Researcher: The target is a PASTA domain-containing protein from Mycolicibacterium. The site is mostly polar, with acidic and basic side chains close together, so a binder has to pay for displacing water while matching a mixed pattern of charge. We start from a nanobody, numbered sequentially along the chain rather than by an antibody scheme.

Target: MKKLLVAAMTVGMAVASSSTAAAEPSWTMPNLVGMDLQGAQDAIQSLTRGAVWFSGSTDLTGKGRAQIIDRNWQVCTSTPAAGATITTSTAVRFGVVRDTEKCP

Starting nanobody: QVQLQESGGGLVQPGGSLRLSCAASGFISSFKKLRWYRQAPGEEREFVAFIWTDDGDTNYADSVKGRFTISRDNGKNTLYLQMNSLKPEDTAVYFCVAIDDDGDQSWGQGTQVTVSS

A model of the two together, with the target as the first chain:
Amino acid sequence: MKKLLVAAMTVGMAVASSSTAAAEPSWTMPNLVGMDLQGAQDAIQSLTRGAVWFSGSTDLTGKGRAQIIDRNWQVCTSTPAAGATITTSTAVRFGVVRDTEKCP
Amino acid sequence: QVQLQESGGGLVQPGGSLRLSCAASGFISSFKKLRWYRQAPGEEREFVAFIWTDDGDTNYADSVKGRFTISRDNGKNTLYLQMNSLKPEDTAVYFCVAIDDDGDQSWGQGTQVTVSS
């Protein structure tokens, strides 16, 4: 990110200044399908140096089971999908099943 | 607890091939799923491939699809990863993992694969 100072020069009173506001940090969503949920959440935290710490999860079987021990769940889908741009405001969520279950 | 030991790693040139093996102290057919992960220095671990032991169904990371093949030989009690068309970005320690019916994981110690000219 760059700040640009622009000094405008005019006759008698030349002031030129410009600044380019720093762009918000962004990252490319990695493909985490097939990872255990703990590893997927760790990968997002490591990629973003902790700036994106929200990584929620949802049981894709419809059984409404809570992901208490994340290592026991495998990632089937992500929102946003792999390749998408994520920022500090992006809600990252993983669709999961138990590590012993097939992805739907 | 089942003990897993990977072997077959080494130094290979880009475009080369290696076959990794994972030997188990217990029967690999007794597990629900067998998986390969990899981890490069300073990086989080990355999924590579898994195989379901009941029907042999497989899944691959996009980065290795078409180049790597996971397989097993129940008679030799061994999980394999055939790695073809190797690239420098495949450089990592490769781990095998066995997942039982309860979801408990047994991990190997890893074998180093280095792809460099």

Modeller: All structures and effects here are computed, by comparing predicted interfaces, and none is measured. Each step alters the nanobody and is judged against the best design so far.

Researcher: First come p.Asp57Asn and p.Gly103Asp. Asp57, in CDR2, forms a salt bridge with target Lys102, and Gly103, in CDR3, grazes target Asn72 and Thr100. Does the pair help or harm binding?

Modeller: It harms predicted binding greatly, leaving no reliable pose. Asparagine gives up the bridge's charge, and the new aspartate lies near acidic target residues, so either could be responsible.

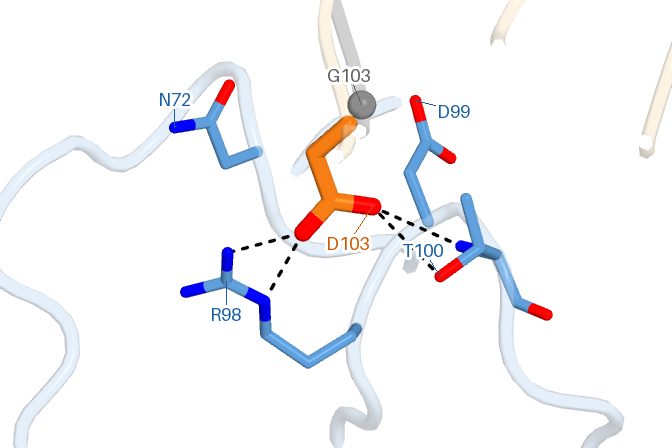
Close-up of p.Gly103Asp with target Asn72, Arg98, Asp99 and Thr100, showing the old side chain in gray, the new in orange and target residues in blue. These views use one predicted model apiece and draw its polar contacts as dashes; a bond that most other predictions lack is treated as absent in the text.

Researcher: Asp101, in CDR3, just brushes target Thr100. How does p.Asp101Glu affect the bound state?

Modeller: The modelled bound state is essentially unaltered, so Asp101 stays. Glutamate keeps the charge and the faint contact. Elsewhere, binder Glu44 moves from target Asp42 to hydrogen-bond with Ser46, without evident benefit.

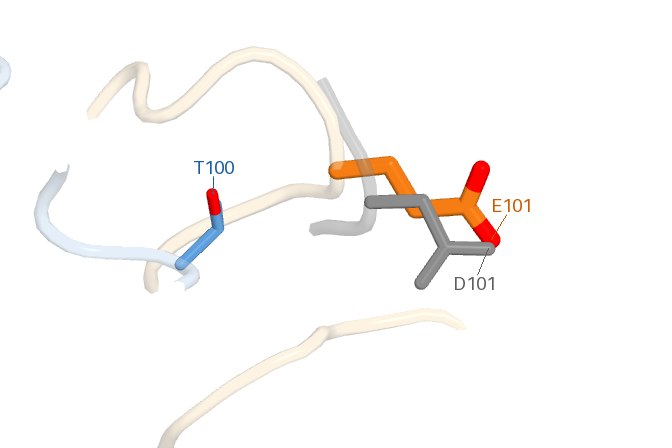
Close-up of p.Asp101Glu with target Thr100.

Researcher: In CDR2, Trp52 lies against target Thr100, Glu101 and Lys102, and Asp57 pairs with that lysine. Do p.Trp52Tyr and p.Asp57Thr damage binding?

Modeller: They do; predicted binding suffers, and the pose becomes uncertain. A smaller ring and a lost charge probably weaken the hold on this loop, though their shares can't be separated.

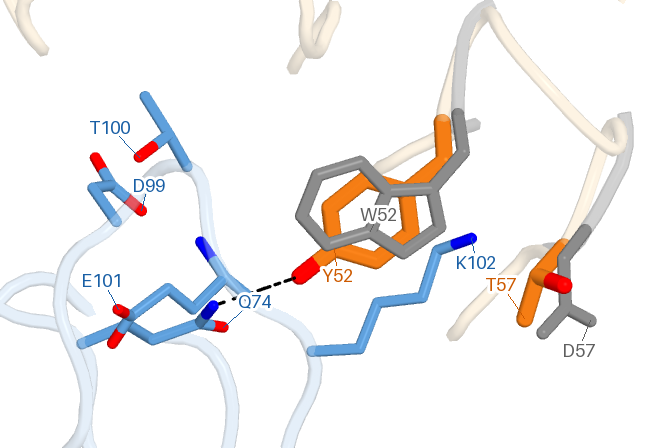
Close-up of p.Trp52Tyr and p.Asp57Thr with target Gln74, Asp99, Thr100, Glu101 and Lys102.

Researcher: In CDR3, Asp100, Asp101 and Gly103 skim target Thr100, the glycine also skims Asn72, and Asp104 has no steady contact. What happens to affinity with p.Asp100Ile, p.Asp101Glu, p.Gly103Leu and p.Asp104Leu?

Modeller: Predicted affinity rises, making this the best design so far. Of the four, only Leu103 touches the target steadily, at Asn72 and Arg98. Shedding two negative charges near an acidic loop may help, but no single substitution can take the credit.

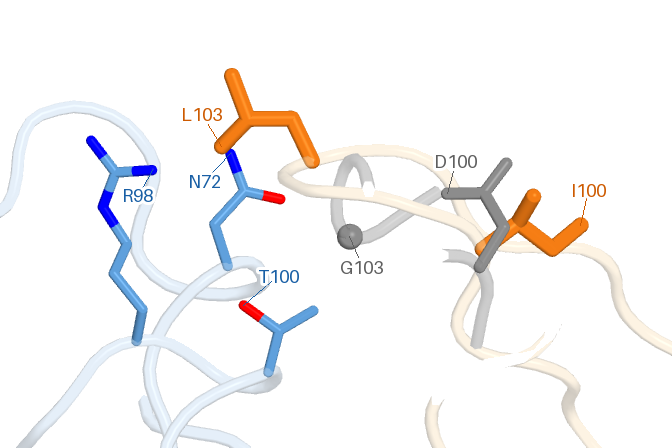
Close-up of p.Gly103Leu and p.Asp100Ile with target Asn72, Arg98 and Thr100.

Researcher: Arg35, in CDR1, makes a salt bridge with target Asp99. What does p.Arg35His do to affinity?

Modeller: It reduces predicted affinity sharply, and no convincing pose remains. Histidine is shorter and mostly neutral, so it probably cannot replace the bridge.

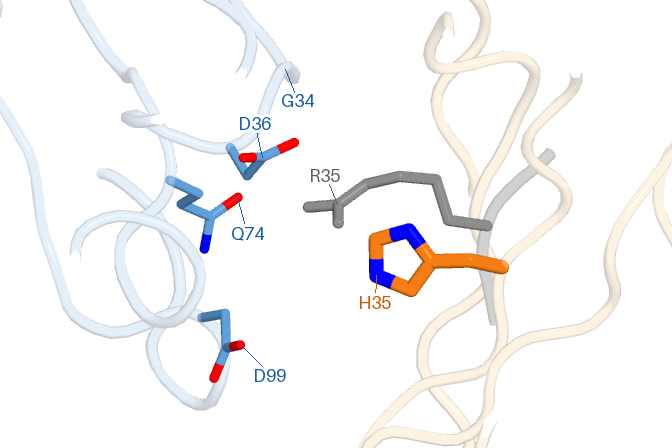
Close-up of p.Arg35His with target Gly34, Asp36, Gln74 and Asp99.

Researcher: Does p.Arg35Gly, at that same bridging arginine, help or harm?

Modeller: It harms predicted binding severely, again without a dependable pose. Glycine offers target Asp99 no side chain to pair with.

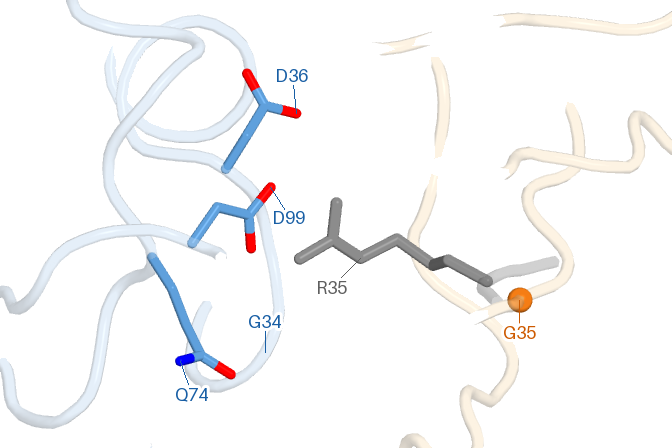
Close-up of p.Arg35Gly laid onto the earlier design's pose, with target Gly34, Asp36, Gln74 and Asp99.

Researcher: Lys32, also in CDR1, rests against target Thr100. What is the impact of p.Lys32Leu on the bound state?

Modeller: The modelled complex is strongly destabilised and has no trustworthy pose. One packing contact hardly explains that, though the lysine's charge may complement the acidic surroundings.

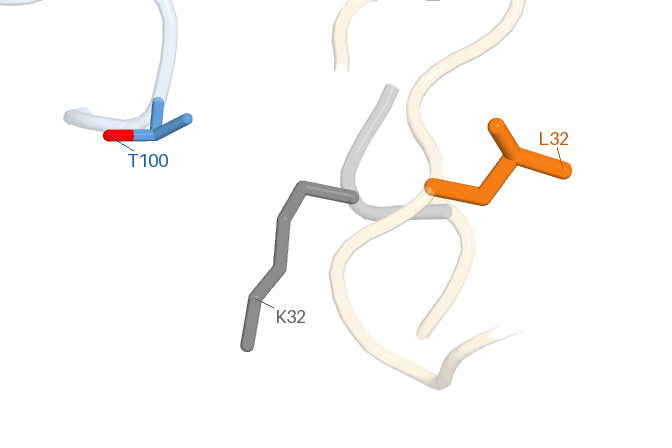
Close-up of p.Lys32Leu laid onto the earlier design's pose, with target Thr100.

Researcher: Asp54, in CDR2, has no steady partner, while Gln105, in CDR3, now hydrogen-bonds to the backbone of target Arg71. Do p.Asp54Ser and p.Gln105Val damage binding?

Modeller: They don't; predicted binding improves, and both are carried forward. Neither new residue keeps a steady contact, so the contacts don't explain it. Removing another unpaired acid is one possibility.

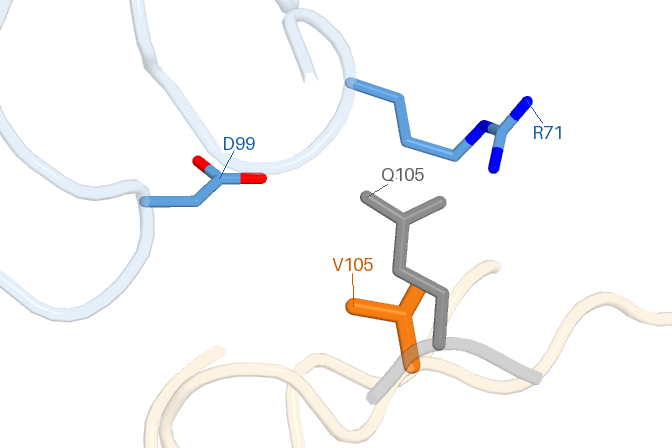
Close-up of p.Gln105Val with target Arg71 and Asp99.

Researcher: Leu103 now sits against target Asn72. What happens to affinity when p.Leu103Gly restores the original residue?

Modeller: Predicted affinity rises, and this becomes the best design so far. Glycine only grazes target Asn72 and Arg98, but may let CDR3 bend more comfortably. The earlier CDR3 gain therefore probably came from the leucine's companions.

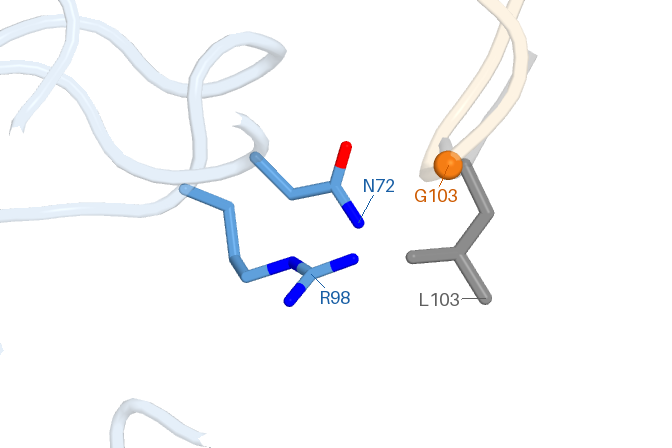
Close-up of p.Leu103Gly with target Asn72 and Arg98.

Researcher: Arg35 now hydrogen-bonds to the backbone of target Gly34 as well as bridging to Asp99. What does p.Arg35Thr do to affinity?

Modeller: It lowers predicted affinity greatly. Threonine makes no steady contact, binder Lys33 loses its salt bridge to target Asp99 and its hydrogen bond to Gln74, and binder Asp102 ends up near that like-charged aspartate. Arginine's reach and charge seem to organise the whole cluster.

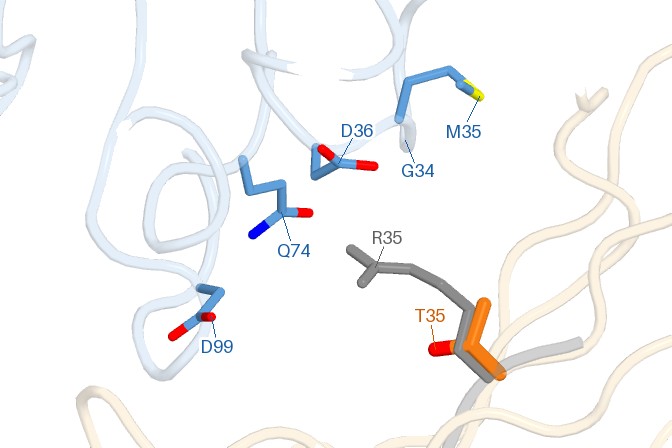
Close-up of p.Arg35Thr with target Gly34, Met35, Asp36, Gln74 and Asp99.

Researcher: Trp52 still covers target Thr100, Glu101 and Lys102. Does p.Trp52Gln help or harm?

Modeller: It harms predicted binding badly, with no credible pose. Like tyrosine, glutamine presumably lacks the broad surface needed to span those residues.

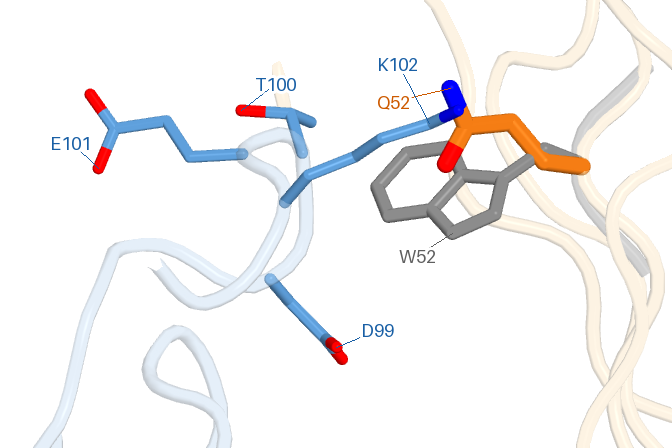
Close-up of p.Trp52Gln laid onto the earlier design's pose, with target Asp99, Thr100, Glu101 and Lys102.

Researcher: Asp57 pairs with target Lys102, and Ile99, in CDR3, leans on target Asp99. How do p.Asp57Arg and p.Ile99Thr affect the bound state?

Modeller: They greatly destabilise it in the prediction, leaving the pose unresolved. Arginine would face a like charge, and threonine offers less packing surface, but this step can't apportion the loss.

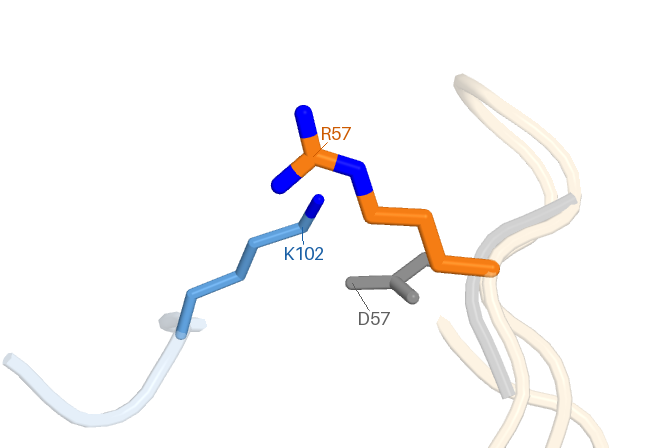
Close-up of p.Asp57Arg laid onto the earlier design's pose, with target Lys102.

Researcher: Does p.Ile99Tyr, at the isoleucine touching target Asp99, damage binding?

Modeller: It does; predicted binding suffers. Tyrosine keeps that contact, but binder Lys33 and Phe50 both lose theirs with target Gln74. The larger ring may push its neighbours out of place.

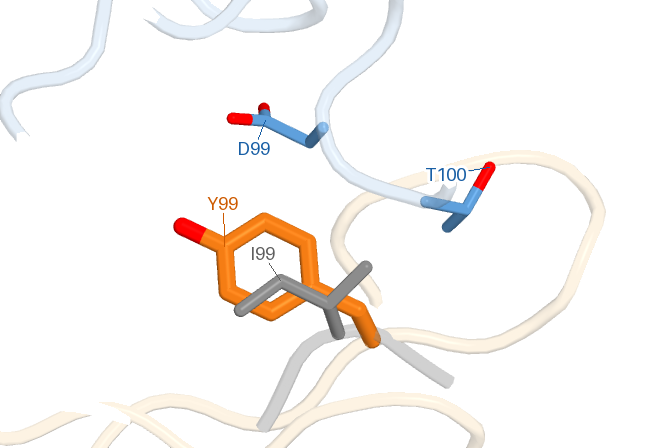
Close-up of p.Ile99Tyr with target Asp99 and Thr100.

Researcher: Binder Lys32, Phe50 in CDR2, Asp57 and Ile99 meet target Thr100, Gln74, Lys102 and Asp99, respectively. What happens to affinity with p.Lys32His, p.Phe50His, p.Asp57Met and p.Ile99Tyr?

Modeller: Predicted affinity falls steeply, and no pose is well supported. The tyrosine was unfavourable alone and methionine cannot form a salt bridge, while the histidines' effects remain unknown.

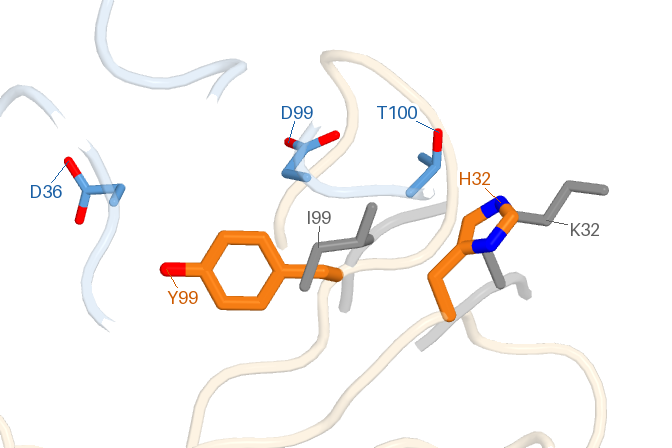
Close-up of p.Ile99Tyr and p.Lys32His with target Asp36, Asp99 and Thr100.

Researcher: Lys33, in CDR1, hydrogen-bonds to target Gln74 and engages both the backbone and the charge of Asp99. Asp102, in CDR3, packs and pairs with target Arg98. What do p.Lys33Leu and p.Asp102Leu do to affinity?

Modeller: They reduce predicted affinity drastically, with no reliable pose. Leucine side chains supply neither salt bridges nor hydrogen bonds, which likely strands the target's polar groups. Either loss could dominate.

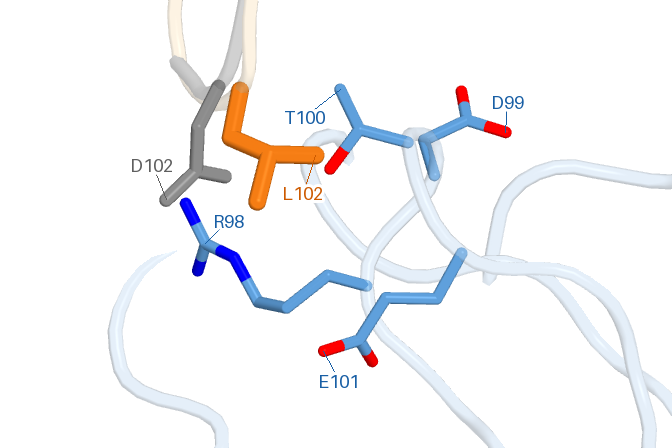
Close-up of p.Asp102Leu laid onto the earlier design's pose, with target Arg98, Asp99, Thr100 and Glu101.

Researcher: Does p.Asp57Arg alone, at the salt bridge with target Lys102, help or harm?

Modeller: It harms predicted binding greatly, and the pose is again uncertain. Reversing this charge is enough by itself, presumably because attraction becomes repulsion.

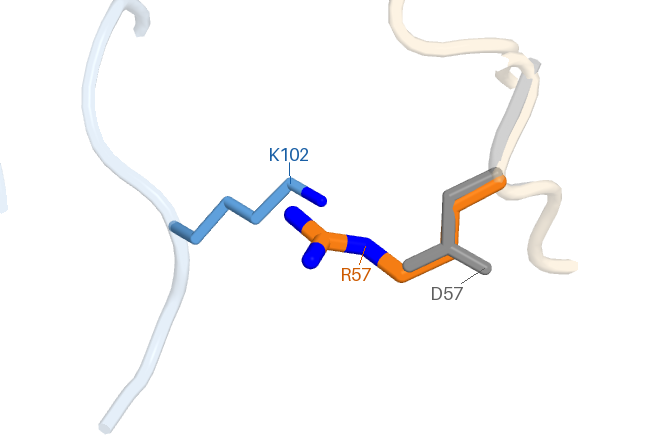
Close-up of p.Asp57Arg laid onto the earlier design's pose, with target Lys102.

Researcher: Which design is best overall?

Modeller: The one from the step that restored Gly103. It carries p.Asp54Ser, p.Asp100Ile, p.Asp101Glu, p.Asp104Leu and p.Gln105Val, has a confidently modelled interface, and is predicted to bind far better than the start.

Final nanobody: QVQLQESGGGLVQPGGSLRLSCAASGFISSFKKLRWYRQAPGEEREFVAFIWTSDGDTNYADSVKGRFTISRDNGKNTLYLQMNSLKPEDTAVYFCVAIIEDGLVSWGQGTQVTVSS

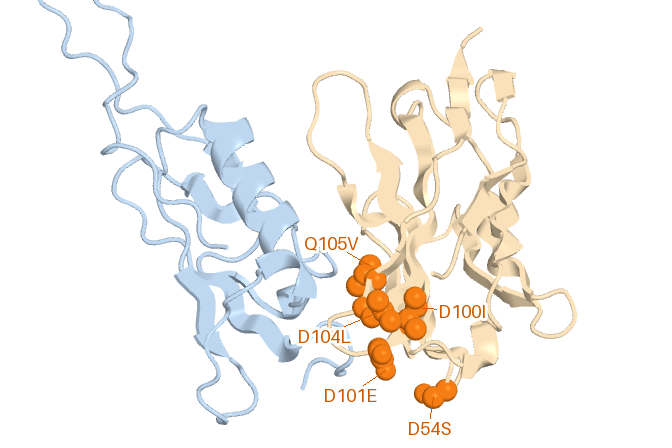
The whole final complex, with the target pale blue, the binder pale orange and side chains that differ from the start as orange spheres.

Researcher: What does this target want from a binder?

Modeller: The predictions favour matched charges along the target stretch from Arg98 to Lys102. Binder Arg35 and Lys33 supply long, positive side chains for Asp99, Asp55 and Asp57 supply acids for Lys102, and Asp102 answers Arg98. Around them, the binder does best with broad Trp52, basic Lys32, compact hydrophobic Ile99 and small Gly103. Its Phe50 meets target Gln74, while framework Tyr37, Arg45 and Phe47 hold target Gly34 to Asp36, though none of these four was tested alone.

The predictions argue against neutralising or reversing paired charges, shrinking Trp52 or enlarging Ile99. They favour making changes at the margins, where the improved designs shed acids that had no partner.